Mutating a nanobody against a HopJ type III effector protein

A methionine in one of the target's helices is the landmark of this site, with the nanobody's CDR1 gathered around it. The target is a HopJ type III effector protein, possibly just one domain of it. All structures and binding effects here are computed, and none has been measured.

Target sequence: MAQALLEQLKNGQAKFADVMSYIEQHYTHTPTAFQNGAQHNASTENQGSAKVFSFAQLNGLNPEDTLALFAEHYAVVLATPESTDHQNIRQFMQHGWQGIKFEGQALAAK

Starting nanobody: QVQLQESGGGLVQAGGSLRLSCAASGINSGMFTMAWYRQTPGKQRERIAIIDSEGRTDYVDSVKGRFTISRDDAKNTMYLQMNSLIPEDTAVYYCNLEIRFGGIKRDFWGRGTQVTVSS

Numbering runs sequentially along each chain, without an antibody scheme, and mutations are always in the binder. Initially CDR1 sits by the target's Met93, CDR2 reaches Asn62, and CDR3 lies along the stretch from Ala68 to Pro81.

The first design makes N28V and M31F in CDR1. Asn28 hydrogen bonds to the backbone of target residues Met93, Gln94 and His95, while Met31 rests on Pro63, Leu67, Phe92 and Met93. Predicted binding improves, and both mutations carry forward. Val28 keeps the backbone bond to Met93 and lies against His95 and Gly96, and Phe31 covers Pro63, Glu64, Leu67 and Met93. A rigid ring plausibly suits this greasy patch, though either mutation could be responsible.

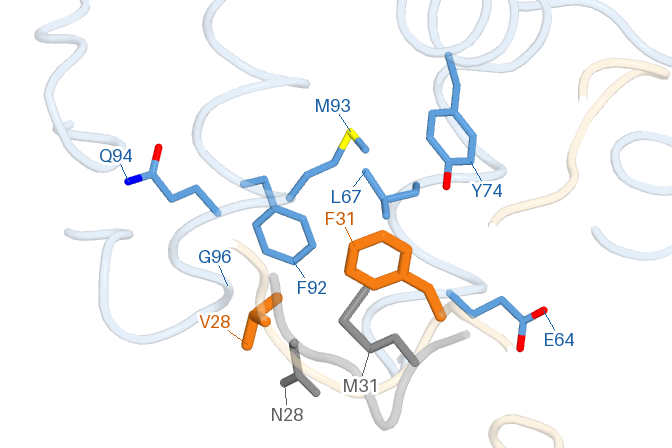
M31F and N28V near target Leu67, Phe92 and Met93, with old side chains gray, new ones orange and target residues blue. Each close-up shows one of several predicted models, with close polar atoms joined by dashes; the text goes by what most predictions agree on, which may be fewer bonds.

Next come I27V, F31A and F101Y. Ile27 grazes target Met93 and Gln94, Phe31 covers the Leu67 patch, and CDR3's Phe101 nestles among Leu9, Lys10, Ala68, Ala71, Tyr74 and Ala75. The modeled mutations appear to impair binding severely, leaving no reliable pose. Alanine removes a ring, and tyrosine brings a hydroxyl into largely nonpolar surroundings, so either could hurt.

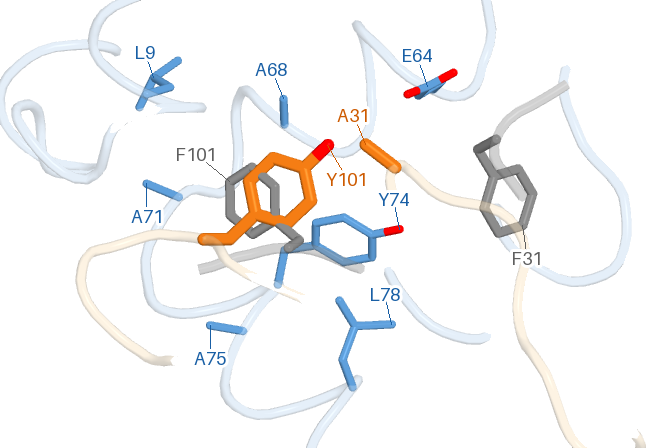
F101Y and F31A with target Leu9, Glu64, Ala71 and Tyr74.

I27L and I104Y alter the peripheral Ile27 and the CDR3 isoleucine lying on target Leu78 and Ala79. The predicted interaction suffers badly. The model cannot place this binder confidently, and tyrosine may be too bulky against that helix.

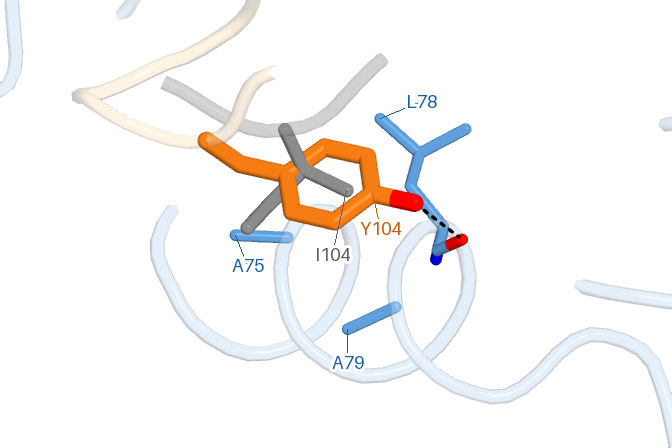
I104Y beside target Ala75, Leu78 and Ala79.

F31L and R106E replace the ring on target Leu67 and an arginine resting on Leu78 and Pro81. Adding them should make binding much weaker. The binder shifts, and neither new residue holds a steady contact. Leucine may fill the patch poorly, and glutamate is an unlikely partner for Leu78.

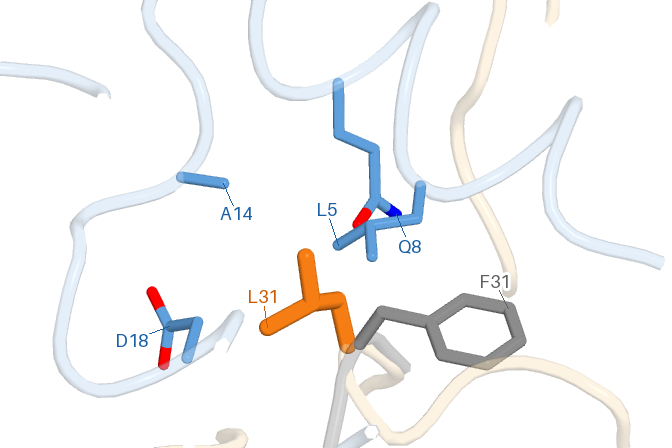
F31L with target Leu5, Gln8, Ala14 and Asp18.

G26Q and S29M change CDR1 residues that only brush target Gln94 and Pro63, respectively. Predicted binding holds about steady, and the running best stays. Gln26 hydrogen bonds to Gln94, while Met29 finds no lasting partner. A bond at the rim may gain little because water competes for it.

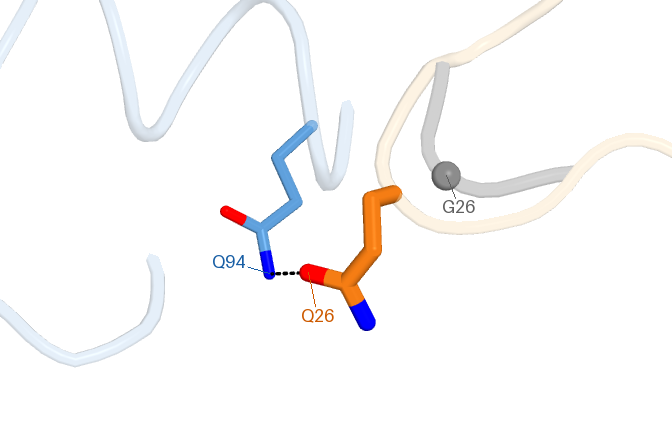
G26Q beside target Gln94.

F31Y, I99T and F101L change both phenylalanines discussed so far, plus an isoleucine touching target Leu78. In the model they appear to damage binding greatly. No dependable pose emerges, perhaps because two hydroxyls and a smaller side chain disturb several hydrophobic contacts at once.

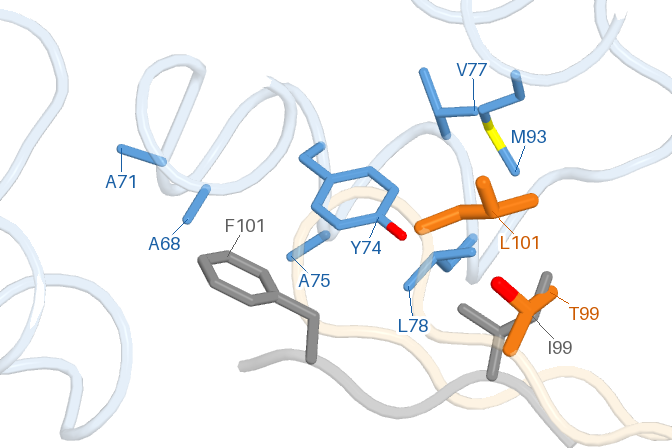
F101L and I99T, laid onto the earlier pose, with target Ala71, Tyr74 and Leu78.

V28T and I104V modify the valine against target His95 and Gly96 and the isoleucine on Leu78 and Ala79. The computed interaction suffers heavily, with no trustworthy pose. Both mutations reduce nonpolar surface, but the contacts don't explain so large a loss.

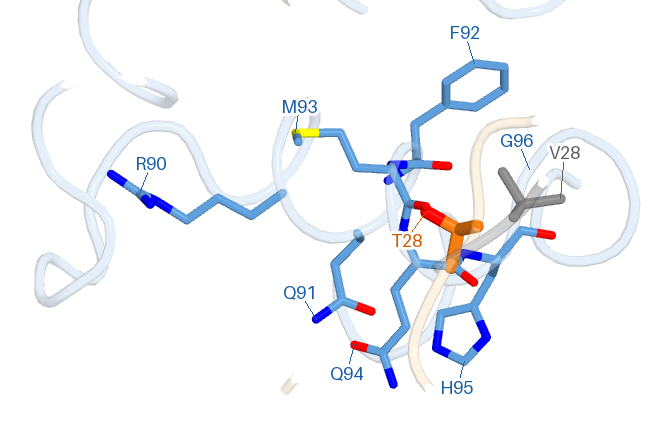
V28T, laid onto the earlier pose, near target Met93, His95 and Gly96.

In D58N, G102R and R106V, only Arg106 starts with steady contacts, on target Leu78 and Pro81. Adding these should make binding tighter, and all three join the running best. Arg102 hydrogen bonds to the backbone of target Leu9 and Ala14 and lies against Gly12 and Ala71. Val106 keeps Leu78, and Asn58 stays off the interface. Arginine's reach and hydrogen bond donors suit exposed backbone carbonyls, making it the likeliest contributor, although it is not tested alone.

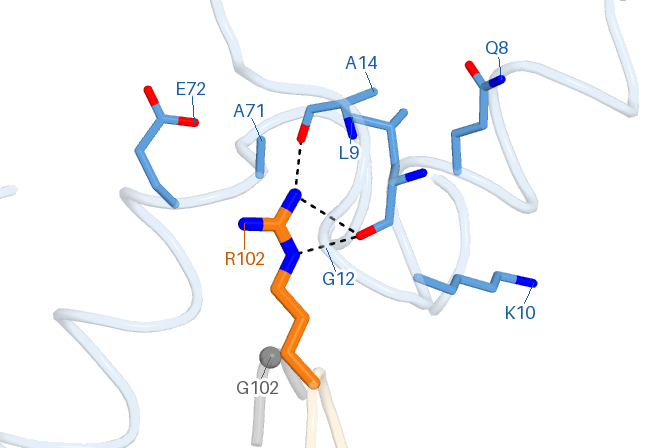
G102R with target Leu9, Gly12, Ala14 and Ala71.

G26Q, F101M and V106I change the glycine near target Gln94, the ring between Leu9 and Tyr74, and the valine on Leu78. Predicted binding deteriorates versus the running best. Gln26 again bonds to Gln94 and Ile106 keeps Leu78, but Met101 loses Leu9 and Ala68. The pose moves, breaking the backbone bond from binder Val28 to target Met93. Methionine probably fills the ring's space less well.

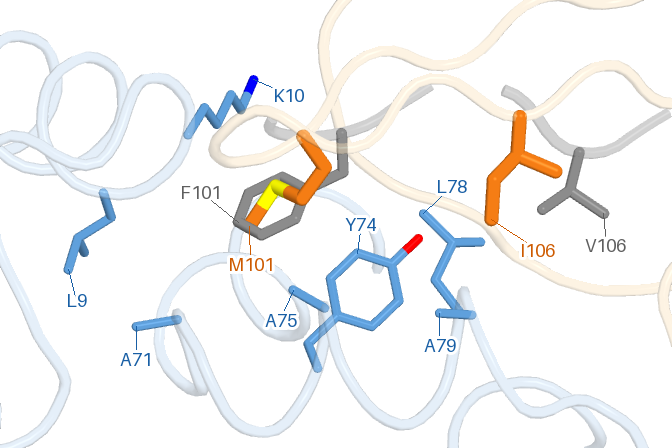
F101M and V106I with target Leu9, Tyr74 and Leu78.

F32K and E54T replace a ring on target Leu67 and Met93 and a CDR2 glutamate hydrogen bonded to Asn62. The modeled pair appears to impair binding. Lys32 forms a salt bridge with target Glu64, but Thr54 has no steady partner and the binder shifts. The charge pair seemingly cannot repay the lost packing and hydrogen bonds.

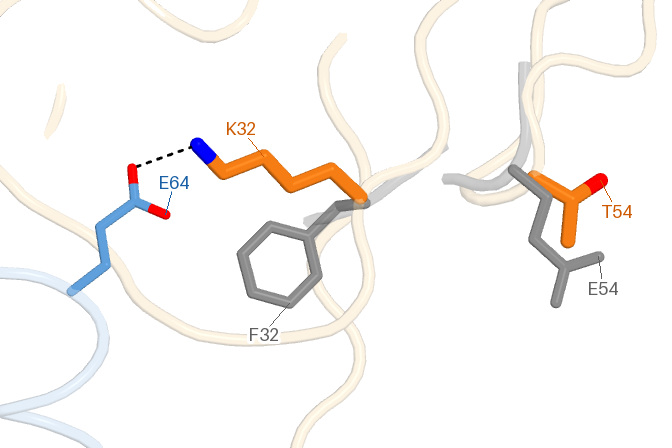
F32K and E54T with target Glu64.

F32W, R102Y and I104V alter that same ring, the arginine bonded to target Leu9 and Ala14, and the isoleucine now on Ala75. The predicted interaction suffers. Tyr102 bonds to target Lys10, Ala14 and Glu72, and Val104 touches Ala75 and Ala79, but Trp32 has no steady contact. The pose shifts and Val28 loses its backbone bond, so the CDR3 gains may be outweighed by CDR1 losses.

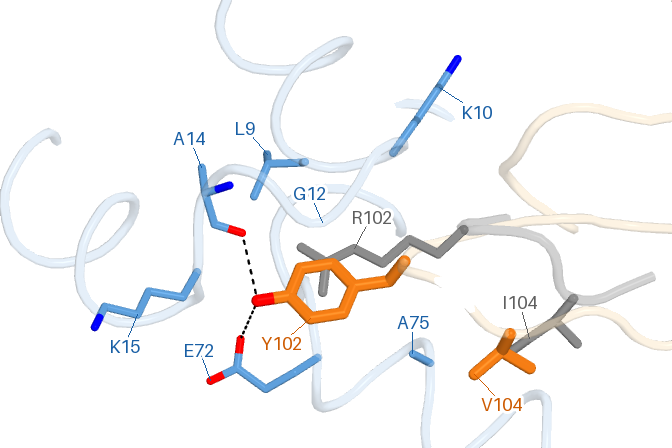
R102Y and I104V with target Lys10, Ala14, Glu72 and Ala75.

F31G, F101H and R102T replace the ring now on target Pro63, Phe92 and Gly96, the ring by Tyr74, and the backbone-binding arginine. Binding should be far weaker. No convincing pose is found, likely because packing is stripped from both loops.

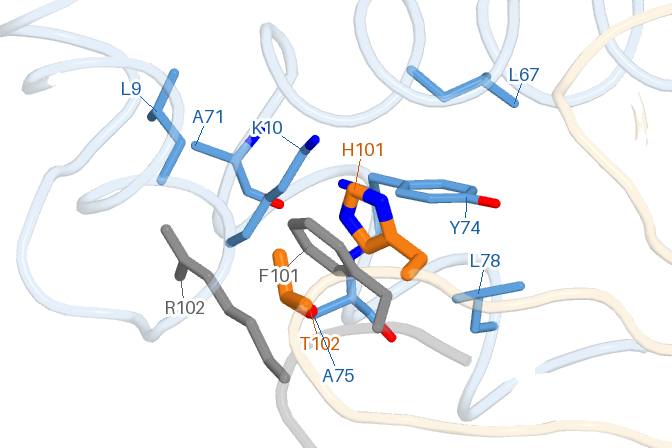
F101H and R102T, laid onto the earlier pose, with target Leu9, Ala71 and Tyr74.

F32Y, S53Y and V106Y put tyrosines where the binder meets target Leu67 and Met93, hydrogen bonds to Glu64, and touches Leu78. Predicted binding deteriorates sharply. Tyr106 reaches Leu78 and Ala79, but the other two hold no steady contact, and binder Phe31 leaves Pro63, Phe92 and Gly96. The added bulk may unseat CDR1.

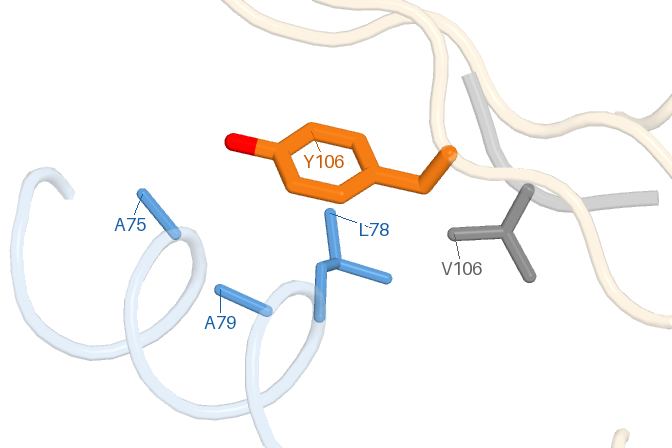
V106Y beside target Ala75, Leu78 and Ala79.

F31G and F32L remove the neighboring rings on target Pro63, Phe92, Leu67 and Met93. They appear to impair modeled binding drastically, and the pose becomes uncertain. With CDR3 unchanged, this suggests the CDR1 pair matters in its own right, although glycine could also loosen the loop.

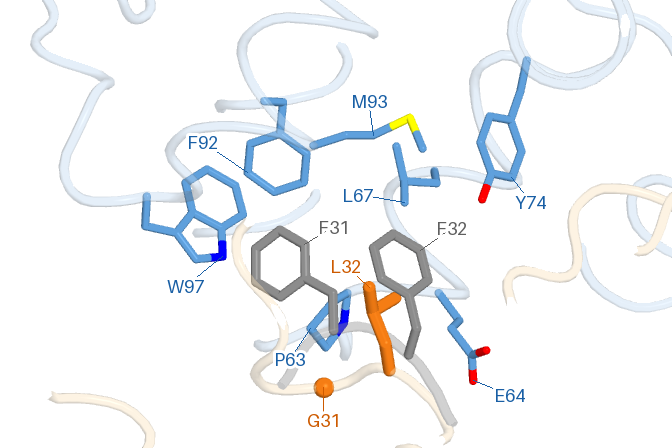
F31G and F32L, laid onto the earlier pose, with target Pro63, Leu67, Phe92 and Met93.

G26K, F31Y and I104L change residues beside target Gln94, Phe92 and Ala75, respectively. The computed interaction suffers greatly, with no credible pose. Both designs with Tyr31 fare this way, hinting that its hydroxyl fits badly, but each carries other mutations.

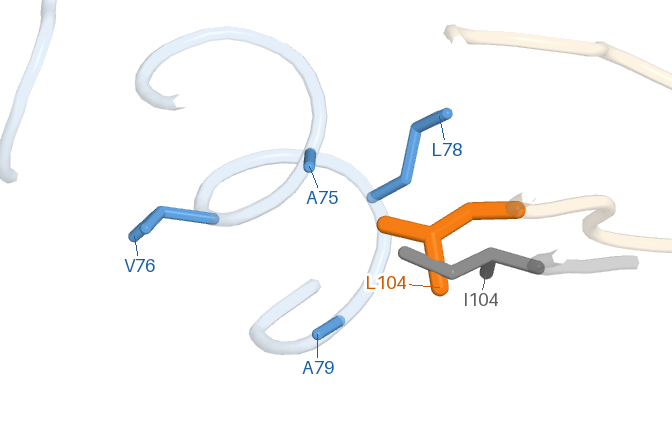
I104L, laid onto the earlier pose, with target Ala75, Leu78 and Ala79.

G26L and R102L replace the glycine skimming target Gln94 and the arginine bonded to Leu9 and Ala14. Predicted binding should be much weaker. Leu26 touches Met93 and Gln94 and Leu102 touches Ala71 and Ala75, in a shifted pose. Leucine's side chain cannot donate hydrogen bonds, which probably accounts for some of the loss.

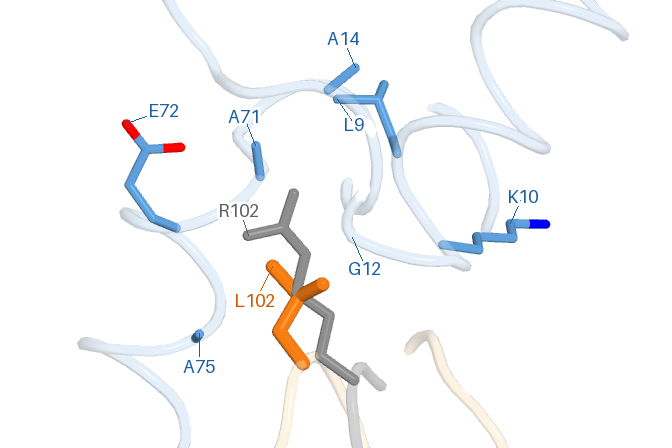
R102L with target Leu9, Ala14, Ala71 and Ala75.

F32L, F101D and R102S alter residues anchored on target Met93, Tyr74 and Ala14, respectively. Predicted binding deteriorates steeply, and no pose is well supported. Burying aspartate among nonpolar residues would be costly, and serine lacks arginine's reach.

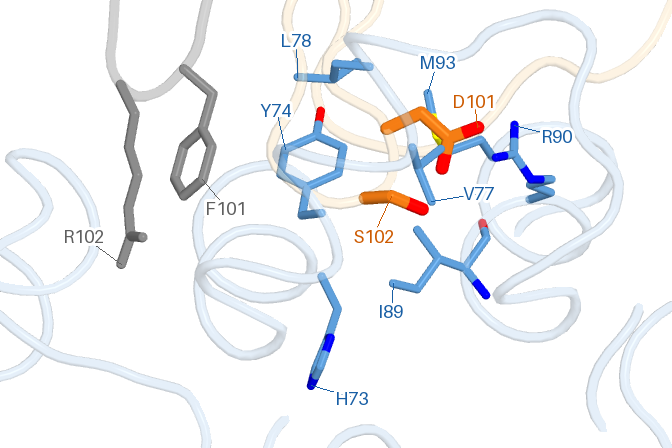
F101D and R102S, laid onto the earlier pose, with target Tyr74, Val77 and Leu78.

I27Y and R102L change the isoleucine at the edge of target Met93 and Gln94 and the arginine bonded to Leu9 and Ala14. They appear to impair binding in the model. As the pose shifts, Tyr27 takes over Val28's backbone bond to target Met93 and contacts Pro63, His95 and Gly96. Leu102 again lies on Ala71 and Ala75 without those hydrogen bonds, a plausible cause shared by both Leu102 designs.

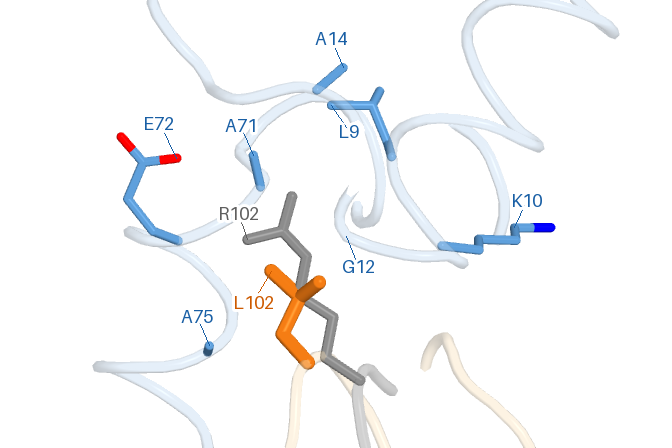
R102L near target Gly12, Ala14, Ala71 and Ala75.

The overall best combines N28V, M31F, D58N, G102R and R106V. It has a confidently modeled interface and is predicted to bind far better than the starting nanobody.

Final sequence: QVQLQESGGGLVQAGGSLRLSCAASGIVSGFFTMAWYRQTPGKQRERIAIIDSEGRTNYVDSVKGRFTISRDDAKNTMYLQMNSLIPEDTAVYYCNLEIRFRGIKVDFWGRGTQVTVSS

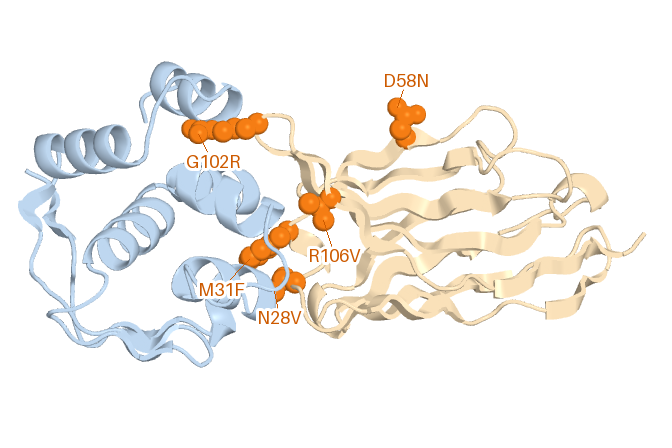
The final complex, with the target pale blue, the binder pale orange and side chains that differ from the start as orange spheres.

For this target, the predictions favor two hydrophobic anchors with polar contacts around them. In CDR1, that means phenylalanines at 31 and 32 over the target's Pro63, Leu67, Phe92 and Met93, with Val28 holding a backbone bond to Met93. In CDR3, it means Phe101 between target Leu9 and the Ala68 to Leu78 stretch, and Arg102 reaching the backbone of Leu9 and Ala14. Modest aliphatic side chains, Ile99, Ile104 and Val106, cover target Ala75 and Leu78, while Ser53 and Glu54 in CDR2 hydrogen bond to target Glu64 and Asn62.

The predictions disfavor shrinking, enlarging or adding polarity to the three phenylalanines, replacing Arg102, and crowding the flanking positions with tyrosine. Since the mutations came in groups, these single-position preferences are inferences. They also argue against trading the established pose for a new contact, as every design that shifts it is predicted to bind more weakly.